Side-chain edits to a minibinder against NADH-cytochrome b5 reductase 3

The target was NADH-cytochrome b5 reductase 3, a flavoenzyme that passes electrons from NADH to cytochrome b5. The site spanned short helices and neighboring loops.

Target sequence: MKIGGTIEFRDPNGLLVYQGKGKFAICADKKSNPVIKTVKSVGMFAGGTGITPMLQVIRAIMKDRDDHTVYHLRFANQTEKDLLLRPELEELKNEHSECFKLWYMVDSGPEAWDYSQGFVNEEMIRDHLPPLEEEPLVLMCGPPCMIQYACLPNLDSVGHPKERSFAF

Starting 82-residue binder: PHALIRAAEEAVRILRENGYSPDDIEEIRDYREFMLRQARFYERLLRRASSPATRARIERQAANAVRISRKVLRDLLERIIQ

A model of the two together, with the target as the first chain:
Amino acid sequence: MKIGGTIEFRDPNGLLVYQGKGKFAICADKKSNPVIKTVKSVGMFAGGTGITPMLQVIRAIMKDRDDHTVYHLRFANQTEKDLLLRPELEELKNEHSECFKLWYMVDSGPEAWDYSQGFVNEEMIRDHLPPLEEEPLVLMCGPPCMIQYACLPNLDSVGHPKERSFAF
Amino acid sequence: PHALIRAAEEAVRILRENGYSPDDIEEIRDYREFMLRQARFYERLLRRASSPATRARIERQAANAVRISRKVLRDLLERIIQ
């Protein structure tokens, strides 16, 4: 009888649980038993309000000083003005620069935009997610068209296996 | 990319004529819309490109996008028709 388990984050739909130190318990659907994935690095695609569950995972990693999981956040919106929580994200990037890698994507950006414009493509994945050789877990949360038409086909094209991806 | 978009339009017509479900037809129409948005995006980038190197990079990205879109459309149609 143990009380106070080590669950660091539970997805609202109950399909993903972060257990710390790169360890995720993931169900493919409500009918499936969880599969444990332990990774050194996590890639994250967030669109719009999909940033919220990503931040919860990020904060769970950050709370444990012995958690050395590296996480790459690619946050997508239509314009830079739509990037919710940008001040908070910049603060986290500055405070945790060794493990938190932040990159924004917008459909239309200002003239002096330092980050990406457009759709998730192979180049974005190769340049701004963990290397395929690290066998990262890739998390996706956002508009269905972003996930289904952009993220998943390009991840497949680069060679990321479906077993190492999860869409919220 | 416009040839693939026209192929998707033709596919919608053929599927409708052969009595496939409205949900299947709508999935192809949705993907056509996505391909059109993507094509317009790359066209916009090419109009603004000022150097040959930037133009070549954008053209490579657009070509890769068409290759992936062809595969996705094929996979969608195969699932529906089978």

All structures and binding effects were computed, not measured. Initially, the binder's second helix (Y31, F34, R37, Q38, F41, Y42) lay against target Q117, G118, F119, N121 and Y149. Its third helix (R67, I68, V72) met target E122, P153 and S157. Each mutant was built from, and compared with, the incumbent, the best design up to that point.

E27N with R57M sharply reduced predicted target engagement. E27 had only grazed target Y149, and R57 had no stable partner. The mutant could not be placed reliably on the target, and such sparse contacts did not explain why.

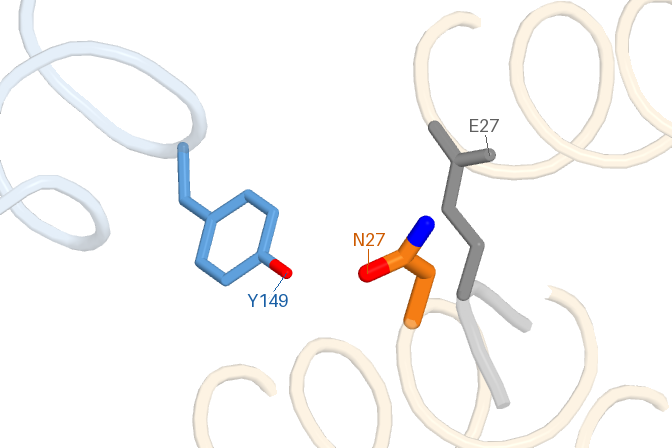
E27N beside target Y149, with the old side chain in gray, the new in orange and the target in blue. Each close-up shows one of several predicted models, with close polar atoms joined by dashes; the text follows the consensus of the predictions, so the two can differ.

F41N, A65L, V72I and L76I seemed, in the model, to leave affinity much lower, with no dependable pose. F41 had covered target Q117, G118 and F119, and V72 had rested on target P153. A65 and L76 lacked steady contacts. Losing the ring or crowding the third helix could have been responsible.

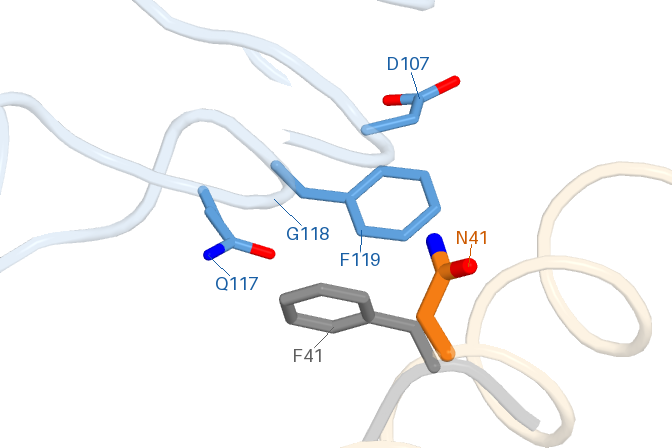
F41N, overlaid on the earlier pose, with target D107, Q117, G118 and F119.

For R44V with K71I, the computed effect was strongly unfavorable, and the binding mode became uncertain. R44 and K71 had only brushed target D107 and D156, respectively. Both edits removed positive charge near an acid and introduced β-branched residues, which suit helices less well; either factor may have mattered.

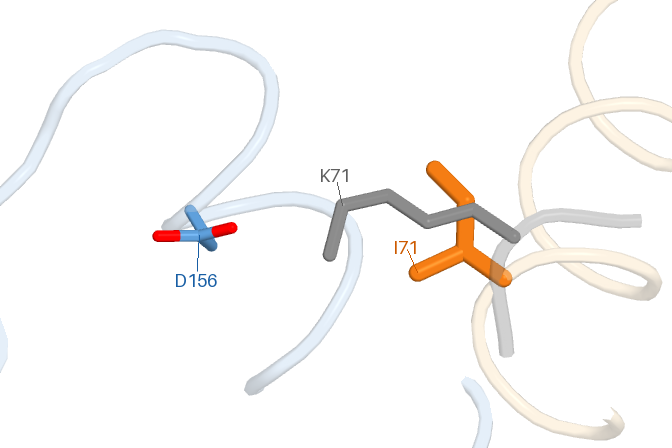
K71I near target D156.

The Y31F, Q38L mutant was expected to bind far less avidly than the incumbent. Y31 had lain against target Y149, and Q38 against target F119. Both replacements removed polar groups, and greater hydrophobicity did not secure a pose on these aromatic residues.

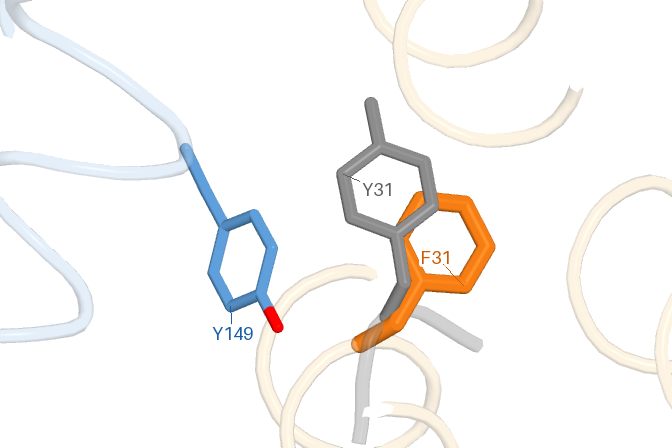
Y31F next to target Y149.

Q38D with R67M was predicted to be highly unfavorable for binding and gave no settled complex. Aspartate offered a shorter, charged side chain to target F119, while methionine could not keep the R67 salt bridge to target E122. Both plausibly suited this acidic site poorly.

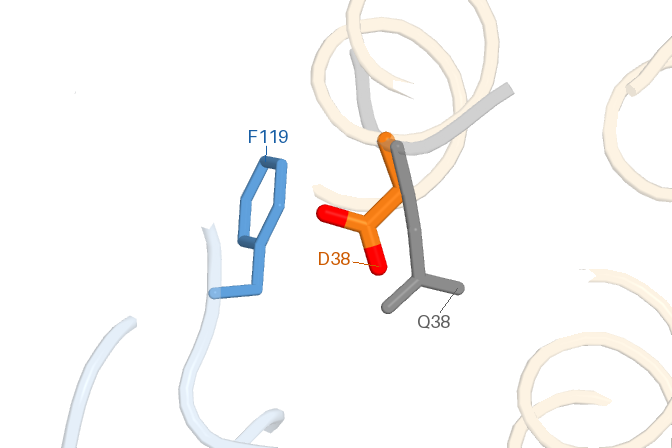
Q38D, superimposed on the earlier pose, with target F119.

Y31F, F41N, T54S and I81L together improved modelled engagement, and this mutant became the incumbent. N41 gave up the ring's contacts with target Q117 and G118 but still met F119, and it packed against D107 and hydrogen-bonded to its backbone. F31 only skimmed target Y149; positions 54 and 81 stayed off the interface. Elsewhere, F34 reached target C145, Y42 reached target F119 and N64 bonded to the backbone of target E122, while I68 left target E122 and S157.

A small amide may suit the exposed loop backbone, although no edit was isolated. Y31F and F41N had each appeared in a much poorer mutant, so those losses probably depended on the accompanying edits.

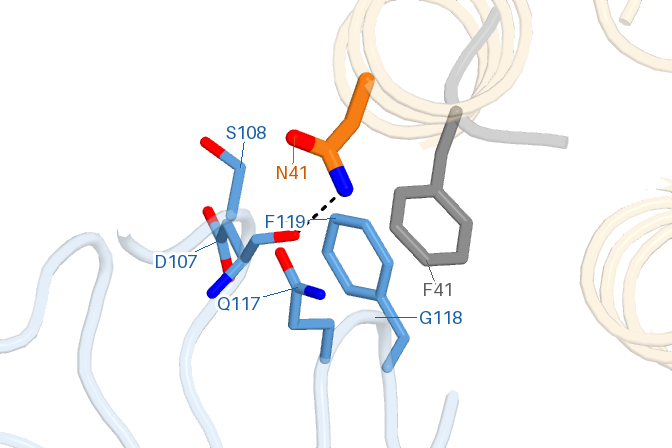
F41N among target D107, S108, Q117, G118 and F119.

R37K with N41Q appeared to leave predicted affinity lower. K37 preserved arginine's salt bridge to target D107 and contact with F119. Q41 kept the backbone bond and added target G118. Q61 and R67 gained hydrogen bonds to target E123 and S157, respectively, but the new Y42 and N64 contacts disappeared. The longer amide may have shifted the binder slightly.

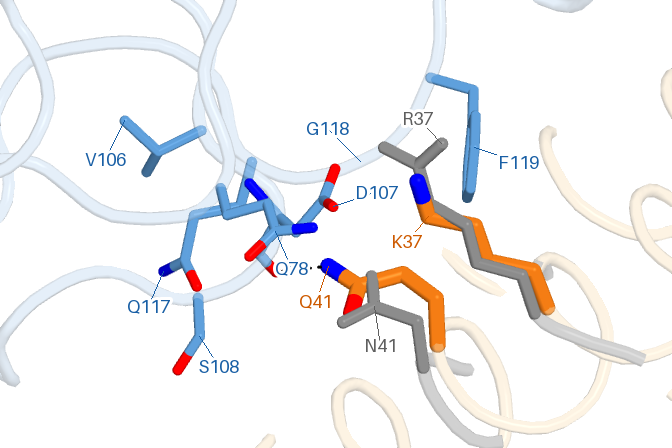
N41Q and R37K with nearby target residues, including D107, G118 and F119.

The computed effect of F34L with L45K was markedly unfavorable, leaving no credible pose. F34 had spanned target F119, C145 and Y149, a patch leucine would probably fill less well. L45K put a charge where leucine had packed against target S108 and Q117.

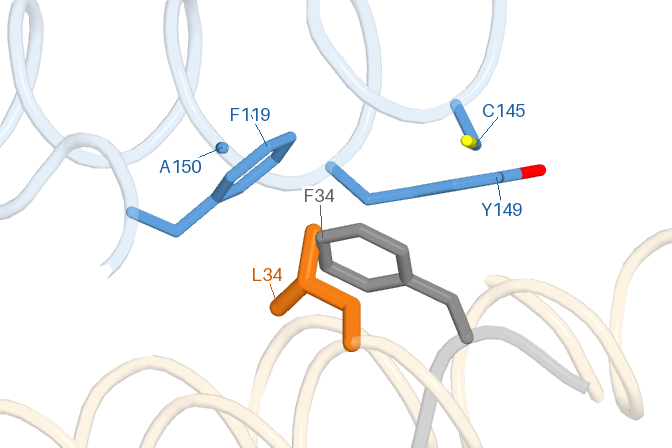
F34L facing target F119, C145, Y149 and A150.

The R37F, Q38H, R48H, R67F mutant was predicted to bind much more weakly and had no reliable placement. The edits removed the arginines paired with target D107 and E122 and the one bonded to the backbone of target G109, and altered the residue at 38 against F119. Rings were presumably poor substitutes for long, charged hydrogen-bond donors.

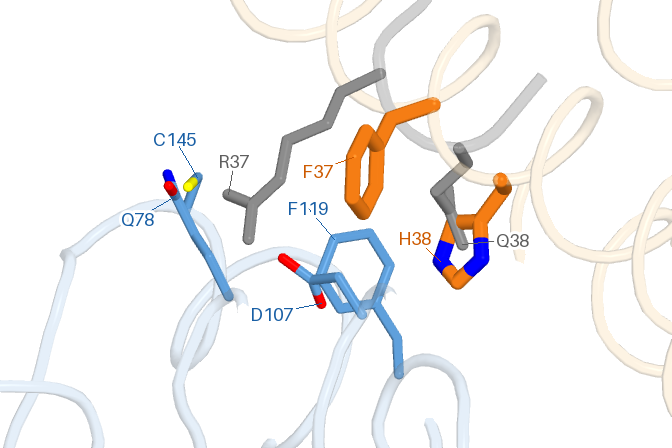
R37F and Q38H with target Q78, D107, F119 and C145.

Q61K with R67Y was very unfavorable for modelled binding, although a pose survived. K61, like Q61, only grazed target N121 and E123. Y67 lost the salt bridge to target E122 and merely brushed S157. R44 gained contacts with target D107 and S108, but Y42 left target F119 and N64 lost its bonds to target E122 and N154. The third helix had apparently lost much of its polar anchoring.

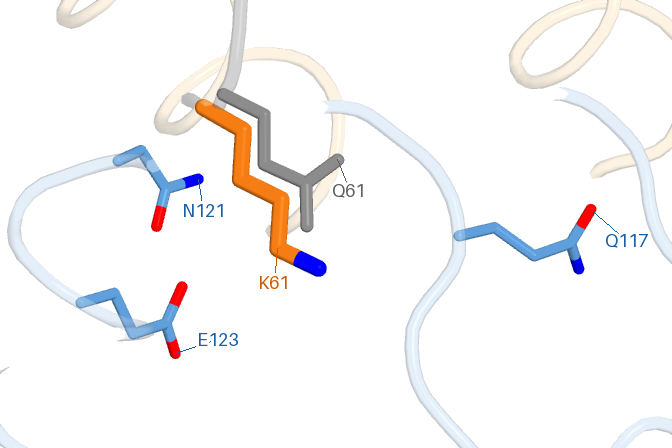
Q61K near target Q117, N121 and E123.

E27W, Q38I, N41R and Y42V greatly reduced predicted engagement, and the pose was lost. Q38, N41 and Y42 had all touched target F119, with N41 also bonded to the D107 backbone, so this region was extensively reshaped. E27 had bonded to target Y149 through its own backbone, which a substitution need not disturb.

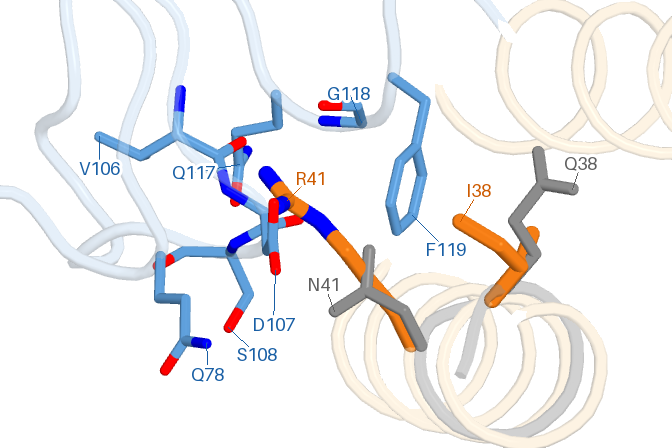
N41R and Q38I, overlaid on the earlier pose, with target residues including D107 and F119.

F34M with Q38P seemed to leave computed affinity far lower, without a defined complex. Flexible methionine replaced the ring against target F119, C145 and Y149. Proline probably distorted the helix where Q38 had met F119.

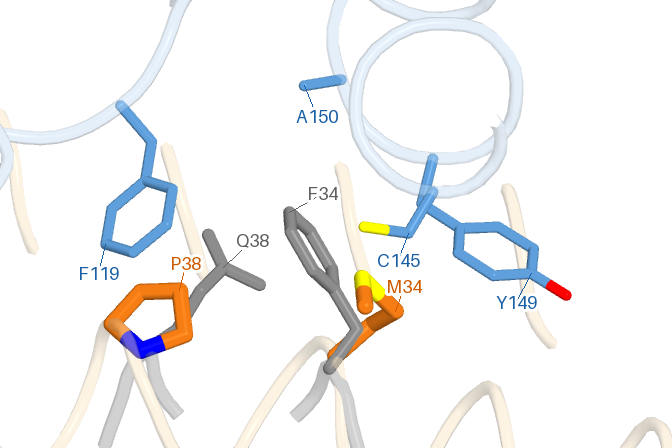
F34M and Q38P, superimposed on the earlier pose, with target F119, C145, Y149 and A150.

For E27F with N41L, the predicted effect was severely unfavorable, and no pose was trustworthy. Leucine resembles asparagine in size, but its side chain cannot hydrogen-bond to the backbone of target D107. The added ring near target Y149 may also have contributed.

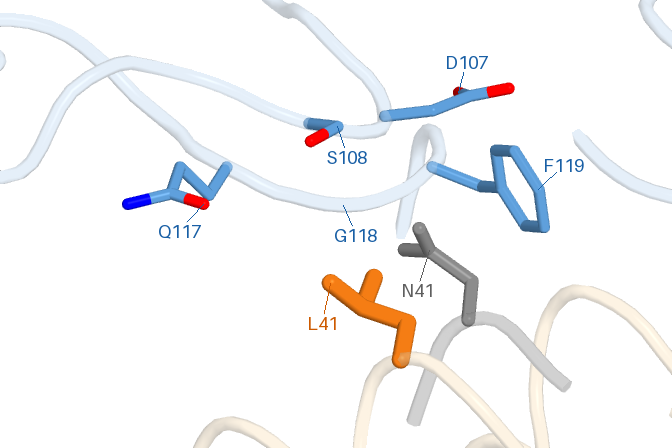
N41L with target D107, S108, Q117, G118 and F119.

The R37M, R44K, N64R, I68F mutant was expected to bind far less tightly and could not be positioned with confidence. M37 lacked the charge to pair with target D107, whereas R44 had hardly touched target S108. N64 had fitted against target N121, E122 and N154, and I68 against P153 and N154. Larger residues there may have held the third helix away.

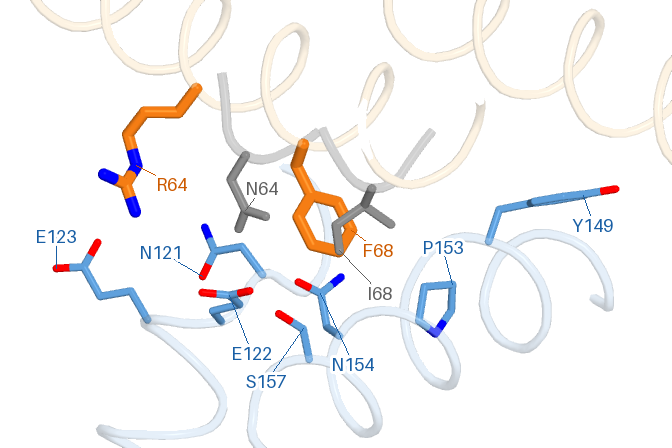
I68F and N64R with target residues including N121, E122, P153 and N154.

E33R with I58L was favorable for predicted binding, and both edits were carried forward. Neither position contacted the target steadily, before or after. D30 gained a hydrogen bond to target Y149 and Q61 to target E123, while Y42 loosened from target F119 and N64 lost its bonds to target E122 and N154. The benefit was presumably indirect, perhaps through charge complementarity or helix packing.

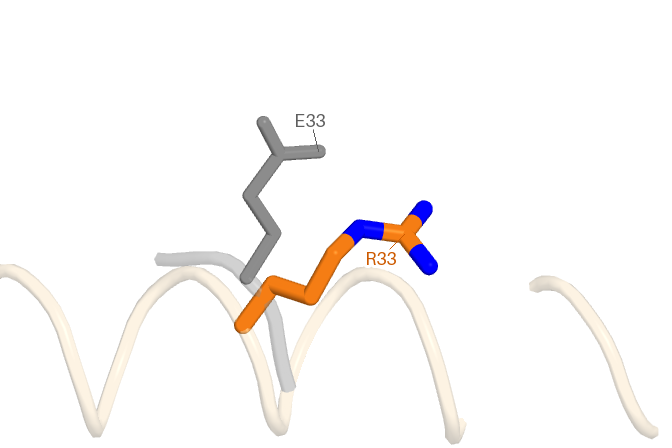
E33R, with no target residue close enough to be drawn.

V12A with Y42N improved modelled engagement, and this mutant replaced the incumbent. Position 12, in the first helix, stayed away from the target. Y42 had only grazed target F119 and N121, and N42 made no steady contact. The tyrosine was apparently dispensable, but contacts did not explain the gain.

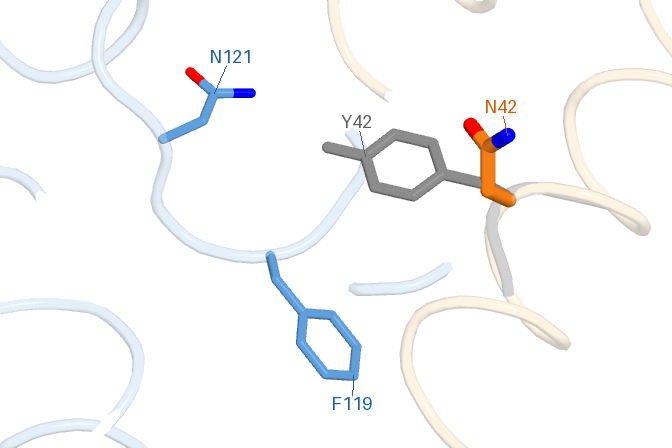
Y42N near target F119 and N121.

This was the best design overall, predicted to bind far better than the start through a confidently modelled interface. It carried V12A, Y31F, E33R, F41N, Y42N, T54S, I58L and I81L.

Final sequence: PHALIRAAEEAARILRENGYSPDDIEEIRDFRRFMLRQARNNERLLRRASSPASRARLERQAANAVRISRKVLRDLLERILQ

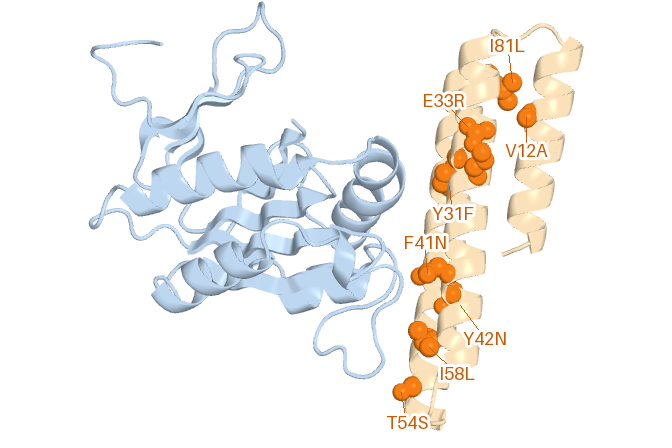
The final complex, with the target in pale blue, the binder in pale orange and changed side chains as orange spheres.

Because edits always came in groups, preferences at single positions remained inferences. The predictions favored a nonpolar core: binder F34 across target F119, C145 and Y149, F31 on Y149, and the side chains of R37 and Q38 along F119. Binder L45 on target S108 and Q117, and V72 on target P153, extended this packing. Around it, they favored a short amide at 41 for the target D107 backbone, R48 for target S108 and G109, and D30 for target Y149. Binder R67 complemented target E122, while R60 and Q61 engaged target E123.

The predictions disfavored every mutant that replaced E27, F34, R37, Q38 or R67, and those that exchanged N41 for a longer or nonpolar residue. They argued against enlarging positions 64 and 68 together, and against trading polar contacts for hydrophobic bulk or stripping positive charge from this acidic site.